Scientist: The binder covers a mostly helical surface of a bacterial phage tail assembly protein, where methionines, leucines and small side chains lie among charged residues.

The target sequence is MADKICREAAEEEVQRIIDFWEVDPEGDGWEASKKRLIFAIQKGRVNLDEEKKCITLKLASPIEKENGEVIEELNFYEPRGNDLEVMDRHKENELMAKTLHLASKMTRLPLGIIKRMASRDVSTMGAIASLFF

The starting design, a 72-residue minibinder, is SMTEEELKIAIKLSIQVLIFMHDSPEEKLSEENKKERESLIDRFNEAIAKIDFEKAKEVAEEFEKFVERVNS

Co-folded model of the target and the binder:
């Protein structure tokens, strides 16, 4: 799949996103998330929506609902304090499930829908989520 | 019960491990490497459950090196 924008431009866009959300540049693991965001931006799948104050993700694999409706894009809003409670320490064995539950709160979509995300979209979602931690 | 600060650290570390899991898909691993991968995931989860972030960071670093090795 051909890139929609060159790497240099994608790096500038990531810097704009970092500045907008005031991401901590010294945070552990940020470099891996940054690389994944740059890649997604090069493919035209990740955009900052300054008006809505969200990160949009165009899914590499759209989600088809049971009623035939297709979800092609997710909007990730900054999580509220209540949203963080889904990371309940009581169920420690399911990193994926906890991350997907957080994504459900951030996108304001039911967990059942989010659970249908393809693996590569989940990886990109993880990188987007890291902007807020 | 985790504090808000502890929860943020746990989420950040969990996202790192999620990325490493995606970068080391089981279908491309030998049986020995699958067992090592499972062990890393289990040890990470145990550390997080105990709120032992020093150990969780150590395991995440081991996982990163594992990913580099299996993809080299």
């Amino acid at each position: 799949m051909a890139d929609k924008i060159c790497r240099e431009a994608a790096e500038e866009e990531v810097q704009r996103i970092i500045d907008f959300w005031e991401v901590d540049p010294e945070g552990d693991g940020w470099e891996a998330s940054k690389k994944r965001l740059i890649f997604a931006i090069q493919k035209g799948r990740v955009n900052l929506d300054e008006e809505k104050k969200c990160i949009t993700l165009k899914l590499a694999s759209p989600i088809e609902k049971e009623n035939g409706e297709v979800i092609e894009e997710l909007n990730f809003y900054e999580p509220r304090g209540n949203d963080l409670e889904v990371m309940d320490r009581h169920k420690e064995n399911e990193l994926m499930a906890k991350t997907l539950h957080l994504a459900s709160k951030m996108t304001r979509l039911p967990l059942g829908i989010i659970k249908r995300m393809a693996s590569r979209d989940v990886s990109t979602m993880g990188a987007i989520a890291s902007l807020f931690f | 019960s985790m504090t808000e600060e502890e929860l943020k650290i746990a989420i950040k570390l969990s996202i790192q491990v999620l990325i490493f899991m995606h970068d080391s898909p089981e279908e491309k691993l030998s049986e020995e490497n699958k067992k090592e991968r499972e062990s890393l995931i289990d040890r990470f989860n145990e550390a997080i459950a105990k709120i032992d972030f020093e150990k969780a960071k150590e395991v995440a670093e081991e996982f990163e090196k594992f990913v580099e090795r299996v993809n080299s």

How should I read the outcomes?

Colleague: The structures and binding effects all come from computation, so laboratory measurements might tell another story.

Scientist: What does L7K/I11K/Q16S/L18V do in the binder's first helix?

Colleague: Predicted affinity falls. In the starting design, binder L7 and I11 rest against target M87, with I11 also reaching F133. Binder Q16 hydrogen-bonds to the backbone of target D28, and binder L18 meets target M96, T99 and V122. Lysines may suit the nonpolar patch poorly, but the variant has no reliable pose, and no single change can be blamed.

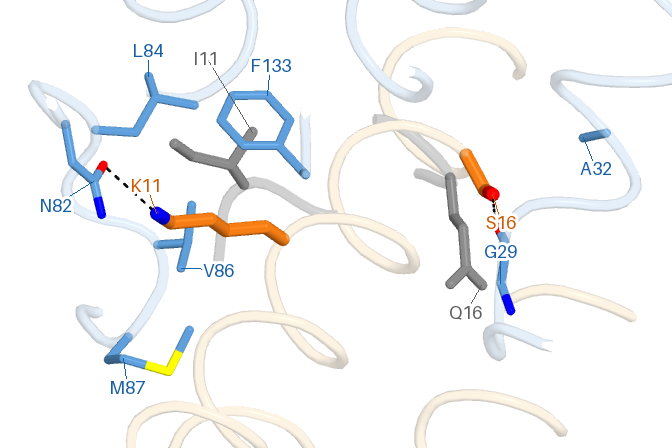
I11K/Q16S near target M87, F133 and G29, with old side chains gray, new ones orange and target residues blue. In every panel, a dashed line is a polar contact in that particular model; the description keeps to bonds found in a majority of the models.

Scientist: And I11E/H22F, in the same helix?

Colleague: The pair is predicted to be neutral, so the starting design stays. Glutamate replaces a nonpolar contact with target M87 and F133, while phenylalanine replaces a histidine lying against target S119, R120 and S123. Their placement is uncertain, so the contacts don't explain the tie.

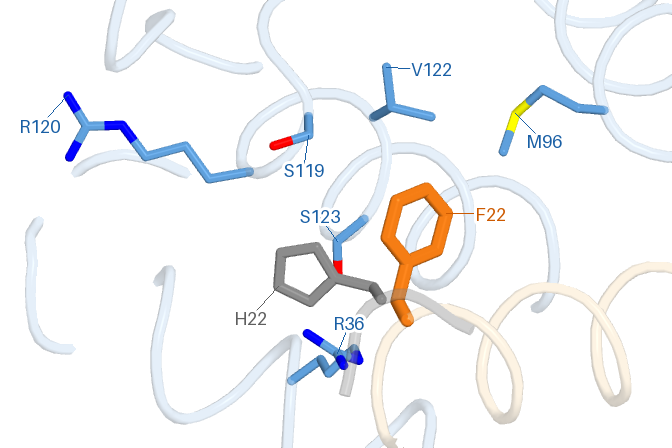
H22F beside target S119, R120 and S123.

Scientist: How about S1V/L7E/N45H/K57N?

Colleague: The calculation disfavors it. Binder S1 has no steady contact, but L7 touches target M87, N45 in the second helix touches target N93, and K57 in the third forms a salt bridge with target D28. Removing that positive charge could contribute, though the new geometry is unresolved.

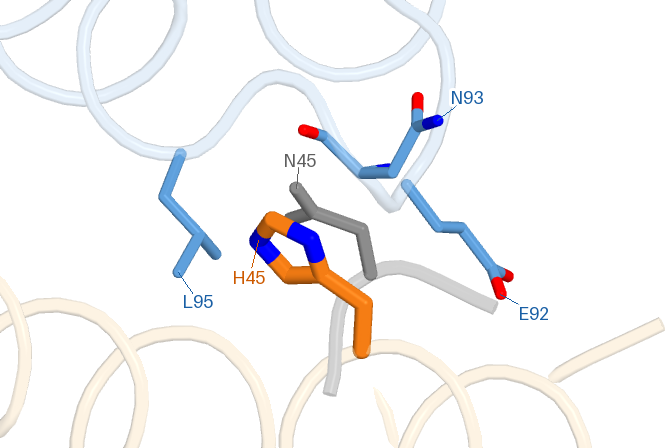
N45H beside target E92, N93 and L95.

Scientist: What happens with Q16E/D23L?

Colleague: This variant is less likely to bind, by the model. Binder Q16 starts beside target D28, which could repel a glutamate, and leucine cannot keep binder D23's salt bridge with target R36. Both are inferences from the starting structure, since the variant cannot be placed with confidence.

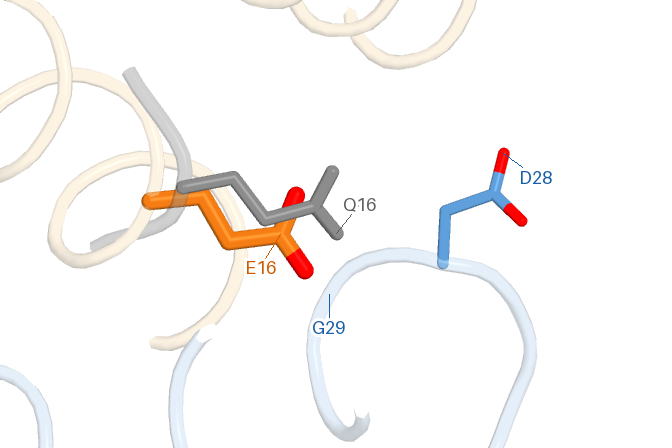
Q16E near target D28 and G29.

Scientist: And M2L/I19V/F44V/K57Y?

Colleague: That set is predicted to be damaging. Binder M2 has no stable partner, and I19 only grazes target S33 and R36. The other changes shrink the side chain against target L95 and remove the charge paired with target D28. Either might matter, but there is no dependable pose to consult.

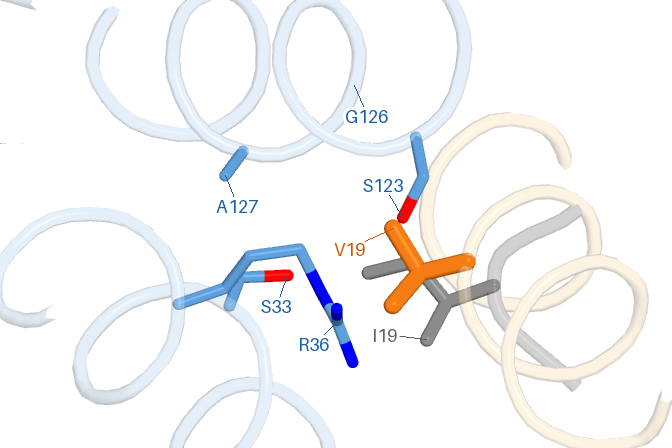
I19V among target S33, R36, S123, G126 and A127.

Scientist: What about M21L alone?

Colleague: It is predicted to be tolerated, with no gain, so the starting design remains. Binder M21 only brushes target L95, and leucine keeps the position nonpolar. That may be why little changes, although the leucine's placement is unclear.

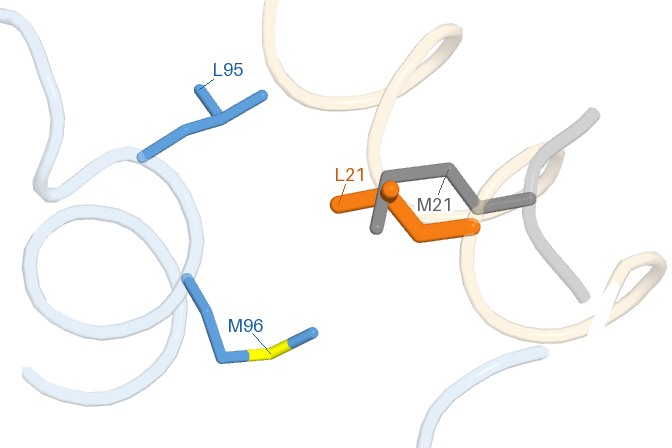
M21L near target L95 and M96.

Scientist: What does H22G do?

Colleague: Predicted affinity rises sharply, making this the best design so far. Where histidine lies against target S119, R120 and S123, glycine makes a backbone hydrogen bond to S119. Binder I19 gains a backbone hydrogen bond to target S123 and packing against G126, while binder M21 settles onto target M96. Removing the side chain probably lets this end of the first helix sit closer, which also fits the lack of gain from the variant with bulky phenylalanine here.

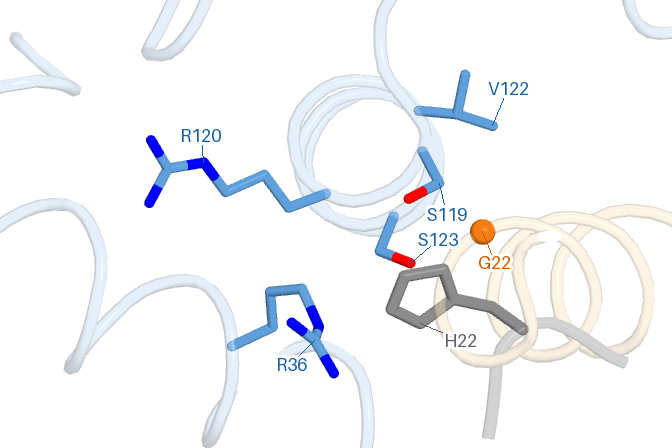
H22G beside target S119, R120, V122 and S123.

Scientist: With G22 carried forward, how does L18F fare?

Colleague: It is predicted to be deleterious. Binder L18 now sits against target M96, L100 and V122. Phenylalanine keeps those partners and adds target T99, M125 and G126, so lost contact is not the explanation. The rigid ring may be too bulky to fit comfortably between these helices.

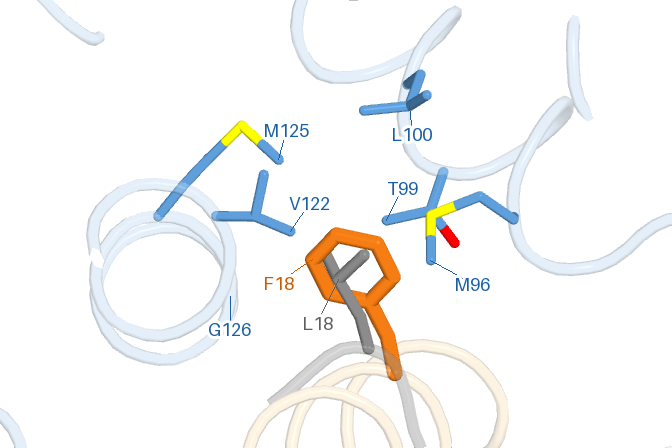
L18F among target M96, T99, L100, V122, M125 and G126.

Scientist: And L7K/K8M/V17M/K57D?

Colleague: Predicted affinity is about unchanged, and the set is not kept. At binder position 7, packing against target M87 gives way to a salt bridge with D88. Binder M8 reaches target F133, and position 17 shifts from target M96 to L95. Meanwhile, binder D57 puts a like charge beside target D28 in place of a salt bridge. The gains and losses may cancel.

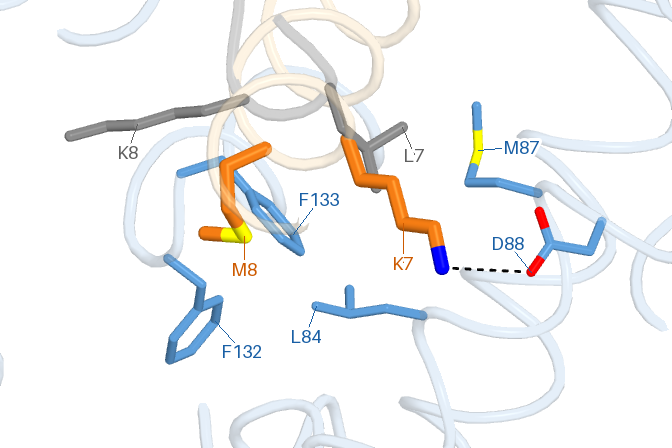
L7K/K8M near target M87, D88 and F133.

Scientist: What comes of I15E/F44L?

Colleague: The variant is disfavored by the calculation. Binder I15 spans target G126, A129, S130 and F133, whereas glutamate keeps only A129. Binder F44 touches target M96, but leucine finds no steady partner. Charge probably suits the largely nonpolar patch around position 15 poorly, though either loss could be responsible.

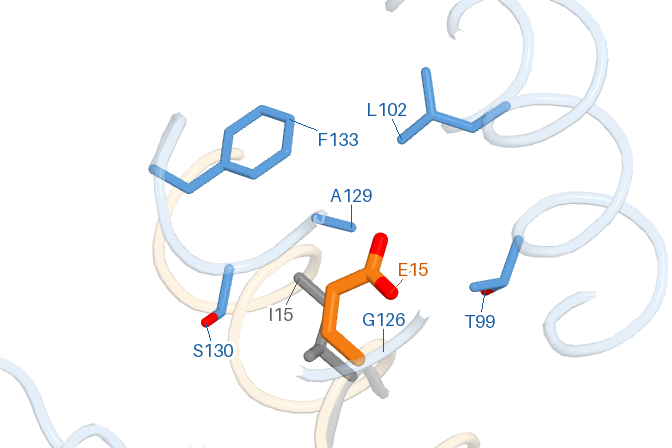
I15E facing target G126, A129, S130 and F133.

Scientist: How does L7Y/A49G compare?

Colleague: Predicted affinity falls. Tyrosine keeps the contact with target M87, extends to D88 and R89, and hydrogen-bonds to the target backbone. However, binder position 49 loses target N93, and binder M21 loses target M96. Glycine might also loosen the second helix, so the tyrosine cannot be judged separately.

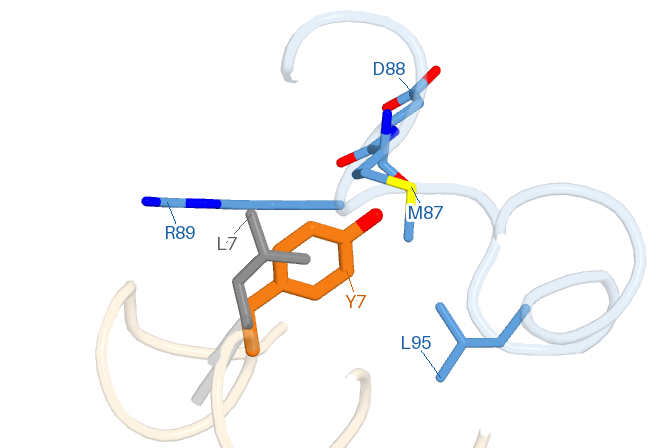
L7Y beside target M87, D88 and R89.

Scientist: And S1N, at the binder's tip?

Colleague: It is predicted to be neutral and is left behind. Serine skims target H90, and asparagine skims target R89 instead. Neither seems to contribute much from this terminal loop.

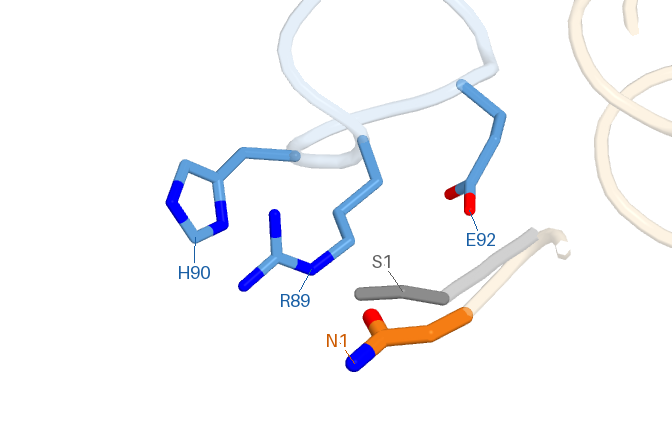
S1N near target R89, H90 and E92.

Scientist: What about K12R/Q16F/I19R/D23G?

Colleague: By the model, it is far less likely to bind. In the best design so far, binder K12 makes only light contact and Q16 lies against target G29. Binder I19 and D23 both hydrogen-bond to target S123, and D23 pairs with target R36. Removing that acid while introducing arginine nearby could turn attraction into repulsion, but no trustworthy pose emerges and the changes aren't separated.

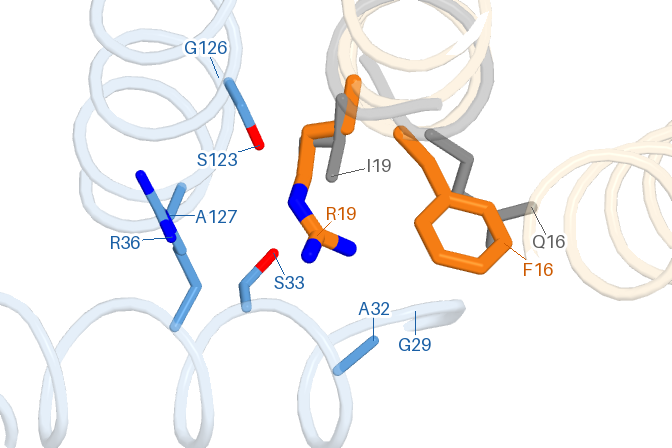
I19R/Q16F near target G29, R36, S123 and G126.

Scientist: What is the effect of L18N/K57H?

Colleague: Predicted affinity falls steeply. Polar asparagine replaces the leucine against target M96, L100 and V122, and mostly uncharged histidine replaces the lysine paired with target D28. Burying an amide without hydrogen-bond partners is generally costly, and the salt bridge probably goes too, although the new arrangement is uncertain.

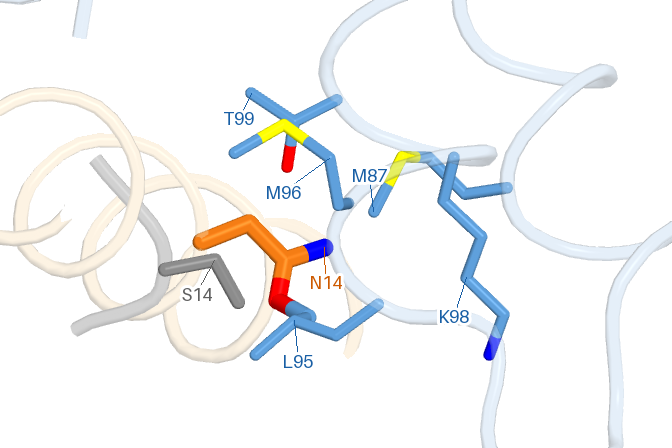
S14N near target M87, L95, M96 and T99.

Scientist: Before that pair in the order of variants comes K8L/S14N/F44L/I48V. How does it fare?

Colleague: It is predicted to be damaging. Binder L8 gains a faint touch on target F133, and N14 packs against target M87 and L95 where serine makes only glancing contact. In the second helix, however, binder position 44 loses target M96 and position 48 loses target L95. Those losses may outweigh the gains. Like L18N/K57H, which follows it from the same parent, it is not kept.

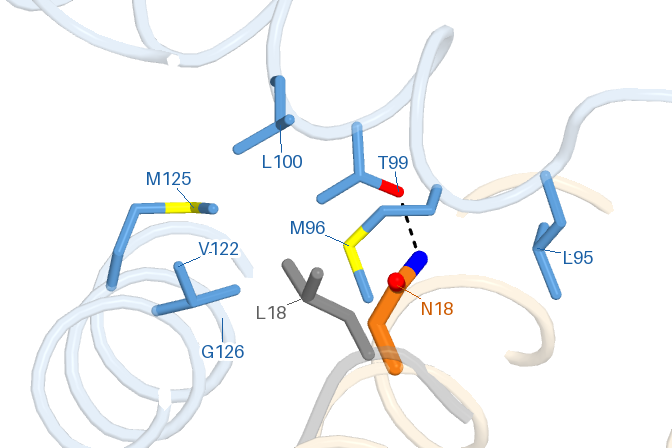
L18N among target M96, L100 and V122.

Scientist: And L18V/N45E?

Colleague: The pair is predicted to be beneficial and becomes the best design so far. Valine keeps target M96 and trades L100 and V122 for L95 and T99. Binder E45 rests against target E92 and L95, where asparagine only brushes the surface. Binder L7 also gains target D88, and binder I11 gains target L84. A compact nonpolar residue at 18 may help the helix settle, but neither change is isolated, and L18V also appears in the disfavored first variant.

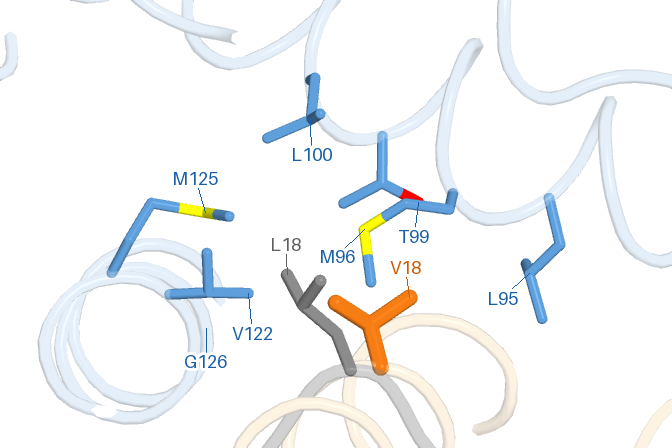
L18V facing target L95, M96 and T99.

Scientist: On that background, what does E45L do?

Colleague: The calculation disfavors it, so E45 stays. Leucine only grazes target E92, N93 and L95, and the new contacts of binder L7 and I11 disappear. Glutamate's longer, polar side chain seems better suited to this loop of the target, despite the acids nearby.

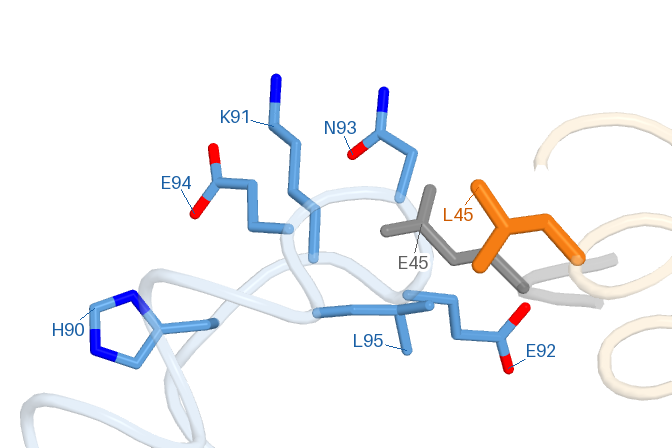
E45L beside target E92, N93, E94 and L95.

Scientist: What about P25E, in the loop after the first helix?

Colleague: Predicted affinity falls. Glutamate packs against target S119, which proline hardly reaches, so the contacts don't explain the result. Proline's rigidity may help hold the loop's shape.

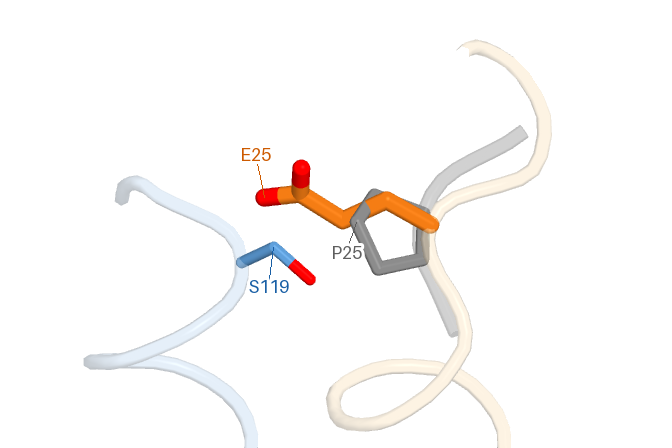
P25E beside target S119.

Scientist: And L7F/K8R/S14T/F20Y?

Colleague: The set is predicted to be advantageous and is kept. Binder F7 retains leucine's partners, target L84, M87 and D88, while binder R8 lightly touches target F132 and F133. Binder T14 firms up the contact with target M87 and L95, and Y20 newly reaches target A32. Elsewhere, binder M2 gains target R89 and I19 gains target A127, though I11 loses target L84. Broader packing may explain the gain, which belongs to the changes together.

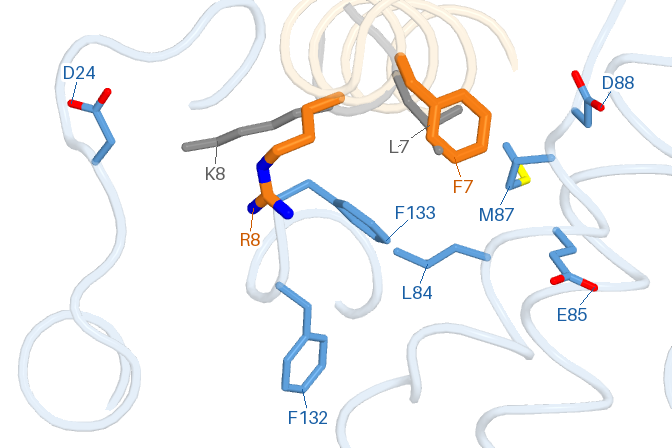
L7F/K8R near target L84, M87, D88, F132 and F133.

Scientist: Which design is best overall?

Colleague: The one carrying L7F/K8R/S14T/L18V/F20Y/H22G/N45E. Its predicted affinity is far above the starting design's, and its interface is modelled with confidence.

Its sequence is SMTEEEFRIAIKLTIQVVIYMGDSPEEKLSEENKKERESLIDRFEEAIAKIDFEKAKEVAEEFEKFVERVNS

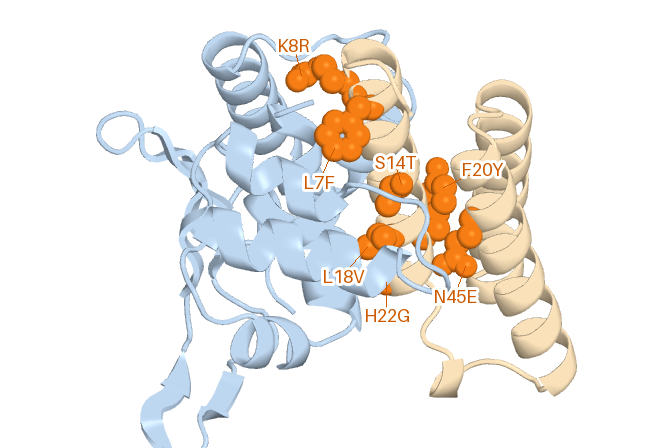
The final complex, with the target pale blue, the binder pale orange and side chains that differ from the start as orange spheres.

Scientist: So what does this target want from a binder?

Colleague: The predictions favor a first helix with a largely nonpolar face. Binder F7, I11 and T14 gather around target M87, I15 lies between target G126 and F133, and V18 meets target L95, M96 and T99. The clearest single lesson is glycine at binder position 22, which appears to let the backbone approach target S119 and S123, with binder I19 and M21 packing alongside.

Around that face, they favor binder D23 paired with target R36, K57 paired with target D28, and aromatic F44 against target L95. Glutamate suits binder position 45, where it ends up hydrogen-bonding to the backbone of target N93 and E94, and proline suits position 25.

Single changes argue against phenylalanine at binder position 18, leucine at 45 and glutamate at 25. Combined changes argue, less conclusively, against charge at 15 or 19, a polar residue at 18, a smaller side chain at 44 and giving up the salt bridges. Extra contact alone does not reliably raise predicted affinity here, so each side chain's size and polarity need to match the surface it faces.